# Editing a nanobody against the UPF0235 protein GEU88_19510

The target is UPF0235 protein GEU88_19510 from Actinomycetota, possibly one domain of it: MAEPDATIEVLVRPRAARDEVAGEHAGAIVIRVTAPPADGRANAAVRKLIAKRAGVAAGRVEIVRGQAARQKLVRVRGIEPGRLRSALLGYGTRQRPIRR

The starting binder is a nanobody: EVQLVESGGGLVQPGGSLRLSCAASGFTIGSYSVSWVRQAPGKGLEWIGRISNFGLLYYNPSLKSLVTISRDNSKNTLYLQMNSLRAEDTATYYCARENVDSDPFKMIWGQGTTVTVSS

Here is the predicted structure of the unmutated complex.
Amino acid sequence: MAEPDATIEVLVRPRAARDEVAGEHAGAIVIRVTAPPADGRANAAVRKLIAKRAGVAAGRVEIVRGQAARQKLVRVRGIEPGRLRSALLGYGTRQRPIRR
Amino acid sequence: EVQLVESGGGLVQPGGSLRLSCAASGFTIGSYSVSWVRQAPGKGLEWIGRISNFGLLYYNPSLKSLVTISRDNSKNTLYLQMNSLRAEDTATYYCARENVDSDPFKMIWGQGTTVTVSS
């Protein structure tokens, strides 16, 4: 039986005070990181945060596109898509409002 | 110059359907994240959905059953199909291009197209 597999968009907010999942913007998961967005440490922080929230090993979290950009496409093996979103957004996490 | 121009609005009866268009110029529509957003008279902005620069579709859960977003790259145009329209869907509908490399976000908005749902 094939393992479940989920893909999400991540929007990185760099140079933050701490690494944290900071809600949702138009379907993308907002993740604040202390490092610059193009830095390998930012990608490592993103993978670590997602793996921890999803309850999967870090090796199951792959940034498949946008390694050097704030907008990243992330694949997570071993979790269903809806379950991944719930695990990341949790109680108290709110959608970032659309601004004009 | 980067522009977004919405069209296809008008008067429609309850239960009807409309397809709105968002024609992009000055950039390739498939290379950017673009949203549909609406504003009913006297109300705030309501996000409808987004097609990302990765080609993924996201919808406001409250509207998901009523709307479909699609894109025609050969025409550089984004579409919003709306079905089973009700009076509460009366609004000005905008497309807006996201620039996710900015902090804070800087969106480029069209002028909007007005949809009126009335008997």
């Amino acid at each position: 039986m094939a393992e479940p597999d989920a893909t999400i968009e991540v929007l990185v907010r760099p140079r933050a005070a701490r690494d944290e999942v900071a809600g949702e913007h138009a379907g993308a998961i907002v993740i604040r990181v202390t490092a610059p967005p193009a830095d390998g440490r930012a990608n490592a922080a993103v993978r670590k945060l997602i793996a921890k929230r999803a309850g999967v090993a870090a090796g199951r979290v792959e940034i498949v596109r946008g390694q050097a950009a704030r907008q990243k496409l992330v694949r997570v093996r071993g979790i269903e898509p809806g379950r991944l979103r719930s695990a990341l957004l949790g109680y108290g996490t709110r959608q970032r409002p659309i601004r004009r | 110059e980067v522009q977004l121009v919405e069209s296809g609005g008008g008067l429609v009866q309850p239960g009807g359907s409309l397809r709105l268009s968002c024609a992009a110029s000055g950039f390739t529509i498939g290379s950017y994240s673009v949203s549909w957003v609406r504003q009913a008279p006297g109300k705030g902005l309501e996000w409808i959905g987004r097609i990302s620069n990765f080609g993924l579709l996201y919808y406001n859960p409250s509207l998901k059953s009523l709307v479909t977003i699609s894109r025609d790259n050969s025409k550089n145009t984004l579409y919003l199909q709306m079905n089973s329209l009700r009076a509460e869907d009366t609004a000005t509908y905008y497309c807006a291009r996201e620039n996710v490399d900015s902090d804070p976000f800087k969106m480029i908005w069209g002028q909007g197209t007005t949809v009126t749902v009335s008997s």

All structures and binding outcomes here are computational estimates, and none has been measured. Residues are numbered sequentially along each chain, without an antibody scheme.

The site combines target strands, carrying Glu9, Leu11, His25, Arg65 and Gln71 to Leu73, with loop residues including Ala26, Gly27 and Arg70. The binder's CDR2 gathers around Glu9, CDR3 reaches His25 and Arg70, and the framework meets Ile98 and Arg100 in the target's tail.

## Step 1: S52F

Binder Ser52 in CDR2 hydrogen-bonds to target Glu9. Phenylalanine here is predicted to weaken binding sharply. No reliable pose emerges, but the ring cannot supply that bond and probably needs too much room.

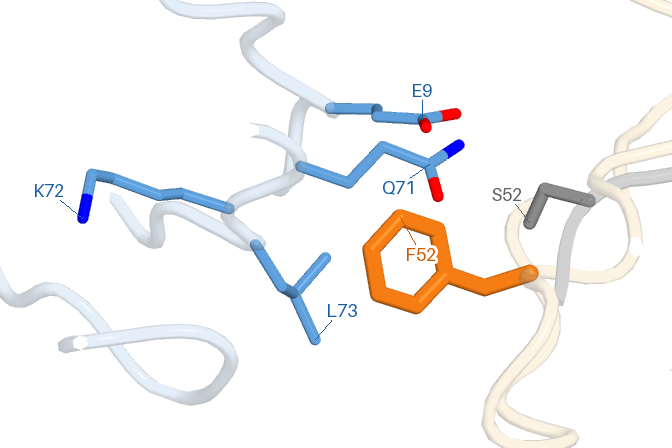
S52F beside target Glu9, Gln71, Lys72 and Leu73, with the old side chain gray, the new one orange and target residues blue. Only one of the repeated predictions is pictured each time, with dashes for its possible hydrogen bonds; the text goes by what most predictions agree on, which may be fewer bonds.

## Step 2: F54M

Binder Phe54, also in CDR2, lies against target Glu9, Arg65, Gln71, Lys72 and Leu73. With methionine, the design ranks far lower and cannot be placed with confidence. A flexible chain may cover the nonpolar parts of these residues less well than a flat ring.

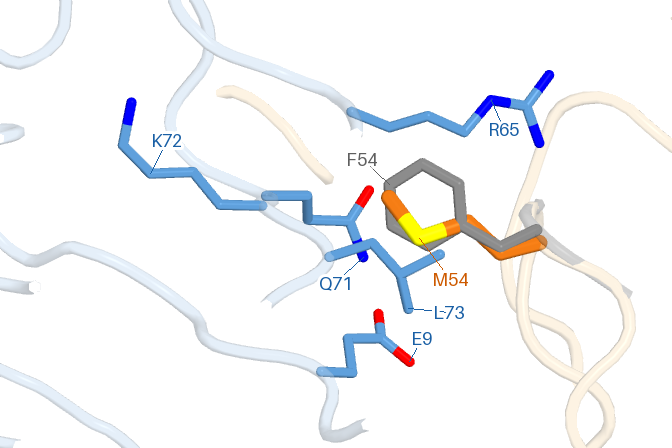
F54M with target Glu9, Arg65 and Gln71 to Leu73.

## Step 3: S33I/N53G

Binder Ser33 in CDR1 grazes target Gln71, while Asn53 in CDR2 brushes both Gln71 and Glu9. Predicted affinity falls with isoleucine and glycine in their places. Ile33 rests on Gln71, but binder Tyr58 loses its hydrogen bond to Glu9. Either added bulk or a looser loop could be responsible.

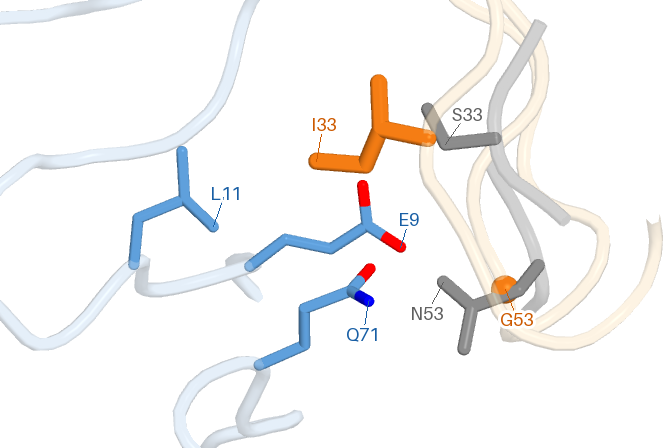
S33I/N53G with target Glu9, Leu11 and Gln71.

## Step 4: F54W

Tryptophan enlarges the binder ring lying on the patch around target Leu73. The design ranks about the same, and Phe54 stays. Trp54 reaches the same partners, suggesting that another aromatic can serve, although binder Glu98 loses its bond to target His25.

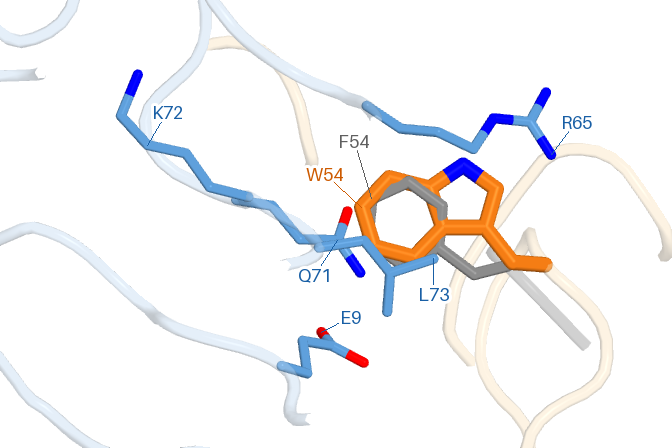
F54W with target Glu9, Arg65 and Gln71 to Leu73.

## Step 5: E98K

This edit reverses the charge of binder Glu98, the CDR3 residue hydrogen-bonded to target His25. The calculation disfavors it and gives no dependable pose. Plausibly, a long cation suits this arginine-rich face poorly.

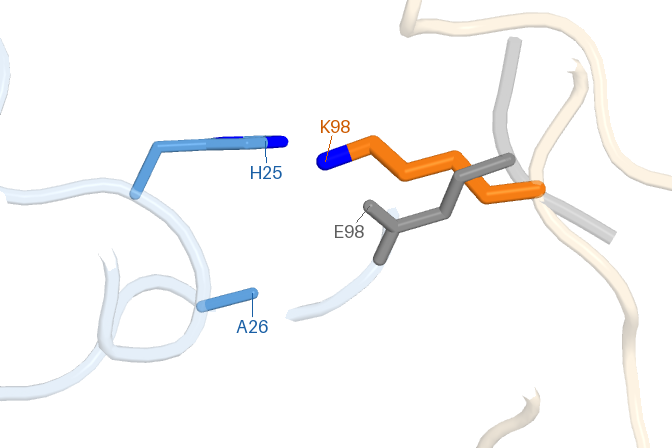
E98K with target His25 and Ala26.

## Step 6: F105Y

Binder Phe105 in CDR3 sits against target Leu11 and His25. Adding a hydroxyl leaves predicted affinity essentially unchanged, and the edit is not kept. Tyr105 has no persistent target contact, so the original packing may contribute little.

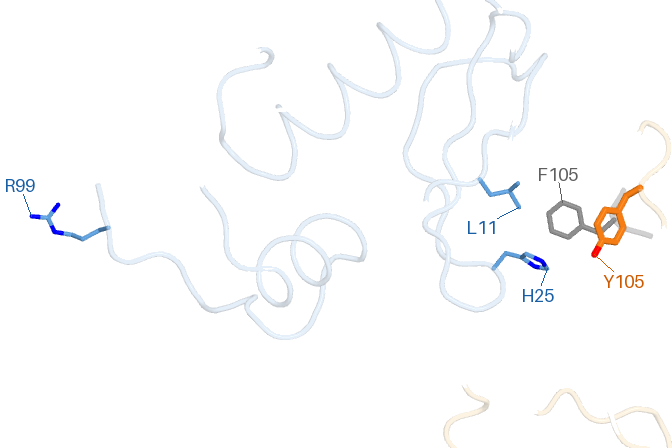
F105Y with target Leu11, His25 and Arg99.

## Step 7: F54M/V100I

Methionine replaces binder Phe54 over the target's Leu73 patch, and isoleucine replaces CDR3 Val100, which skims target Arg70 and Gln71. Predicted affinity falls steeply, with no trustworthy pose. F54M alone does much the same, so this says little about Ile100.

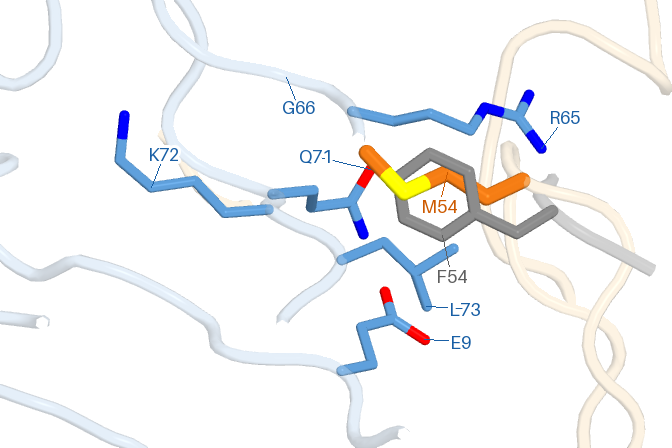
F54M with target Glu9, Arg65, Gly66 and Gln71 to Leu73.

## Step 8: Y58H

Binder Tyr58 in CDR2 hydrogen-bonds to target Glu9 and leans on both Glu9 and Gly27. Histidine is predicted to strengthen binding, and the edit is carried forward. His58 keeps the bond and the Gly27 contact, while binder Ser33 gains a hydrogen bond to target Gln71. The smaller polar ring may let neighboring loops settle better.

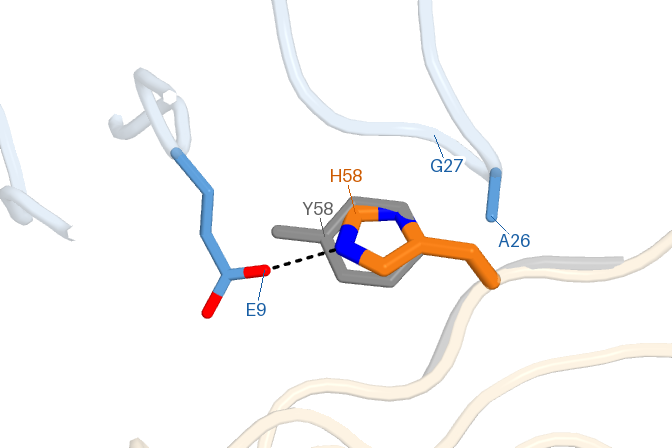
Y58H with target Glu9, Ala26 and Gly27.

## Step 9: E98D

In the best design so far, binder Glu98 hydrogen-bonds to target His25 and Gln71. Shortened to aspartate, it ranks lower. Asp98 retains only the Gln71 bond, so losing His25 in this model is the likely cost.

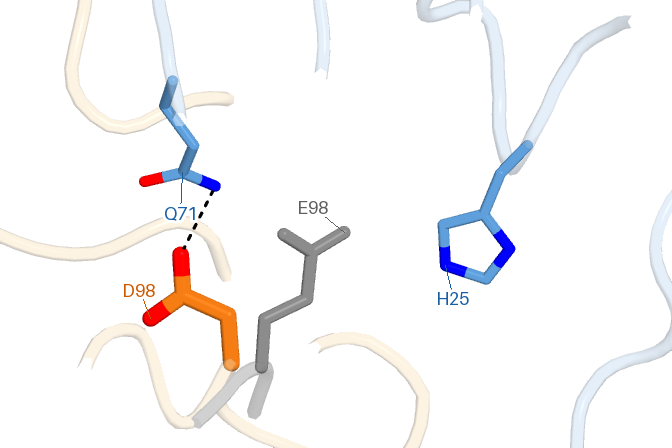
E98D with target His25 and Gln71.

## Step 10: S102N/K106Y

In the binder's CDR3, Ser102 now only brushes target Arg70, and Lys106 has no regular partner. The calculation is indifferent to this pair, which is set aside. Binder Asn102 and Val100 gain backbone hydrogen bonds to Arg70, and Tyr106 remains unengaged. The contacts do not explain why the extra bonds bring no gain.

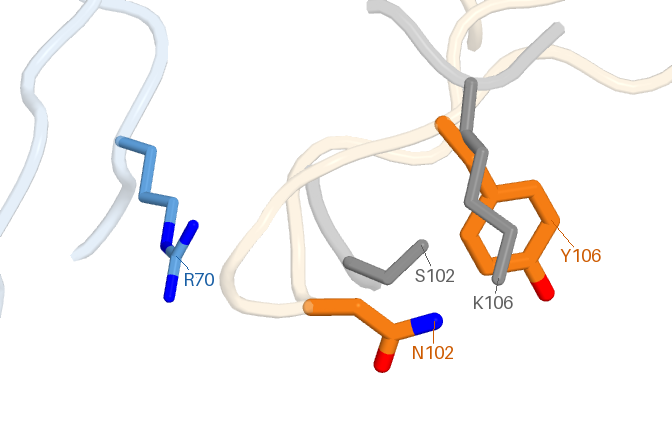
S102N/K106Y with target Arg70.

## Step 11: R50I/F54Y

Binder Arg50 in CDR2 forms a salt bridge with target Glu9 and a hydrogen bond to the Ala26 backbone, while Phe54 covers the Leu73 patch. The double edit is strongly disfavored by the calculation. Ile50 merely rests on Ala26. Tyr54 bonds to the Gln71 backbone but leaves Glu9, and binder Ser33 loses its Gln71 bond. The missing salt bridge is a likely cause, though neither edit is isolated.

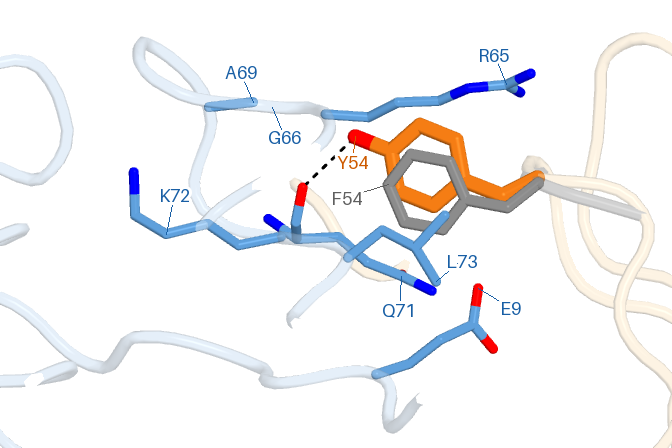
F54Y with target residues including Glu9, Arg65, Gln71 and Leu73.

## Step 12: F54W

Tryptophan again replaces binder Phe54 on the target's Leu73 patch, now alongside His58. This time it is predicted to weaken binding. Its partners are unchanged, so the contacts offer no explanation, but an edit tolerated in one background evidently need not be in another.

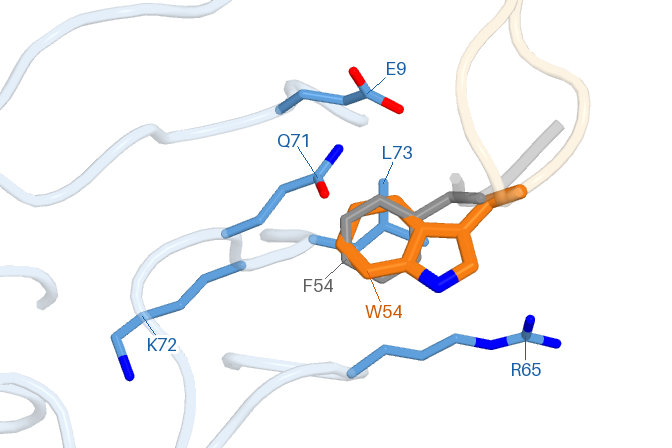
F54W with target Glu9, Arg65 and Gln71 to Leu73.

## Step 13: R50S/F54Y

Serine replaces binder Arg50, the partner of target Glu9 and Ala26, and the ring over Leu73 gains a hydroxyl. The design ranks lower than the best design so far. Ser50 scarcely reaches Ala26, and Tyr54 again trades Glu9 for the Gln71 backbone. This also fits a need for the salt bridge, although tyrosine could share the blame.

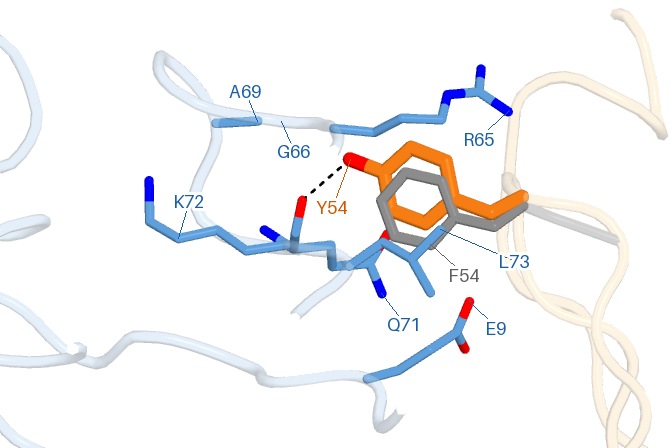
F54Y with target residues including Glu9, Arg65, Ala69 and Gln71.

## Step 14: S52W

Binder Ser52, a small hydrogen-bond donor to target Glu9, becomes tryptophan. Predicted affinity drops sharply. Trp52 still bonds to Glu9 and spreads over Gln71, Lys72 and Leu73, but binder Phe54 loses its packing against Glu9 and Gln71. The bulky ring appears to compete with its neighbor for the same surface.

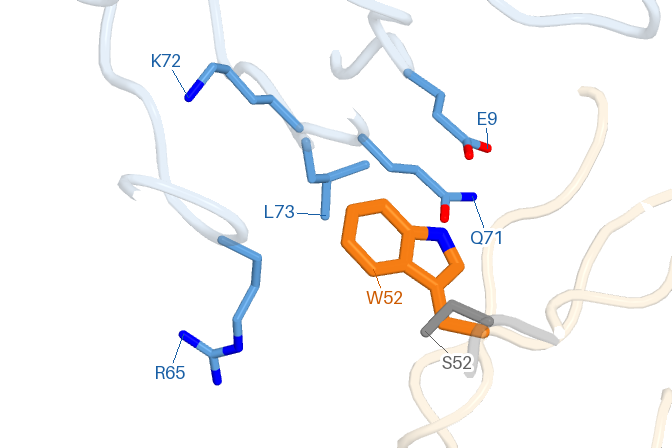
S52W, with the old binder laid onto the new pose, beside target Glu9, Arg65 and Gln71 to Leu73.

## Step 15: E98D/K106Y

Binder Glu98, bonded to target His25 and Gln71, is shortened while the unengaged Lys106 becomes tyrosine. Predicted affinity rises, and both edits are carried forward. Asp98 bonds to and nestles against His25. Binder Asn53 gains packing against target Gln71, His58 against Glu9, and Val100 adds a backbone bond to Arg70.

Since E98D alone ranks lower, K106Y makes the difference here, despite having no lasting target contact. It may shape CDR3 so that the shorter acid reaches His25.

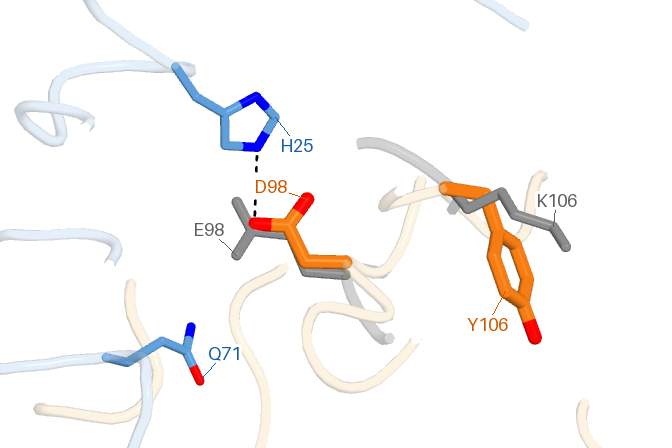
E98D/K106Y with target His25 and Gln71.

## Step 16: S102N/F105D

Binder Ser102 now makes a backbone hydrogen bond to target Arg70, and Phe105 covers Leu11. With asparagine and aspartate, the design ranks far lower. Asn102 only grazes Arg70, Asp105 abandons Leu11, and binder Val100 loses its hold on Arg70 and Gln71. Because S102N is tolerated in step 10, suspicion falls on exchanging a ring for a charge, which may disturb CDR3, but that edit is not tested alone.

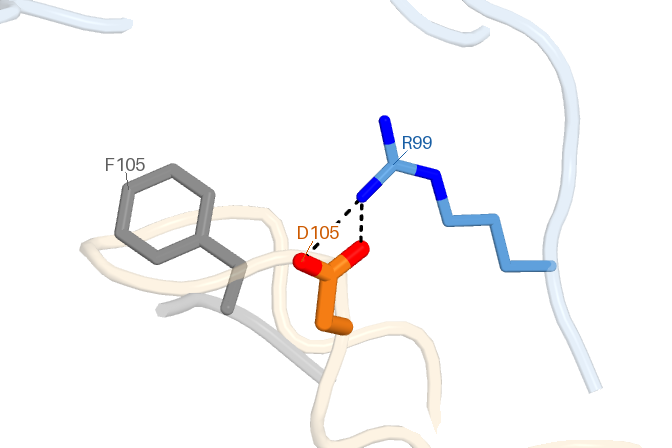
F105D, with the old binder laid onto the new pose, beside target Arg99.

## Step 17: S33N

Binder Ser33 hydrogen-bonds to target Gln71. Asparagine is predicted to weaken binding greatly. Asn33 keeps the bond, but binder Asn53 loses both its bond and its packing with Gln71, and Asp98 no longer lies against target His25. The larger amide probably crowds this network.

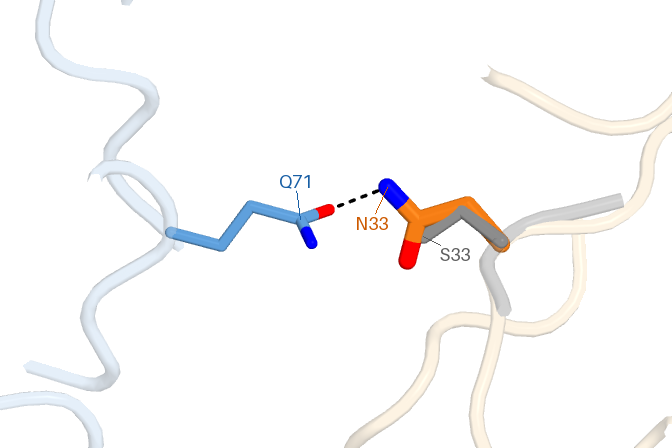
S33N with target Gln71.

## The resulting design: Y58H/E98D/K106Y

The best design overall comes from step 15: EVQLVESGGGLVQPGGSLRLSCAASGFTIGSYSVSWVRQAPGKGLEWIGRISNFGLLHYNPSLKSLVTISRDNSKNTLYLQMNSLRAEDTATYYCARDNVDSDPFYMIWGQGTTVTVSS

It ranks far higher than the start, and its interface is predicted with moderate confidence.

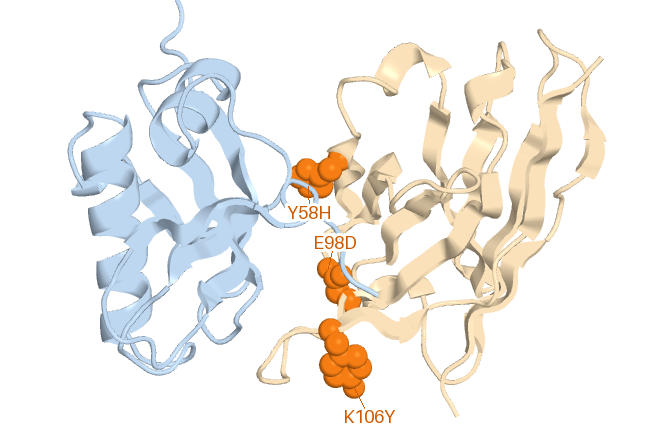
The final complex, with the target pale blue, the binder pale orange and the Y58H/E98D/K106Y side chains as orange spheres.

## What this target wants from a binder

The predictions favor surrounding target Glu9 with a positive charge and compact hydrogen-bond donors: binder Arg50, Ser52 and His58. The adjacent patch around target Leu73 suits an aromatic at binder position 54, where nothing tried surpasses phenylalanine. Target Gln71 is served by the small polar side chains of binder Ser33 and Asn53.

In CDR3, the calculation favors an acid at 98 that reaches target His25, with aspartate preferred only alongside Tyr106, and accepts either phenylalanine or tyrosine at 105. Framework Leu45, Trp47, Tyr94 and Trp109 meet the target's tail, but their importance is untested.

The predictions argue against bulky rings at binder position 52, methionine at 54, asparagine at 33 and lysine at 98. On the less direct evidence of paired edits, they also argue against removing Arg50 or placing an acid at 105.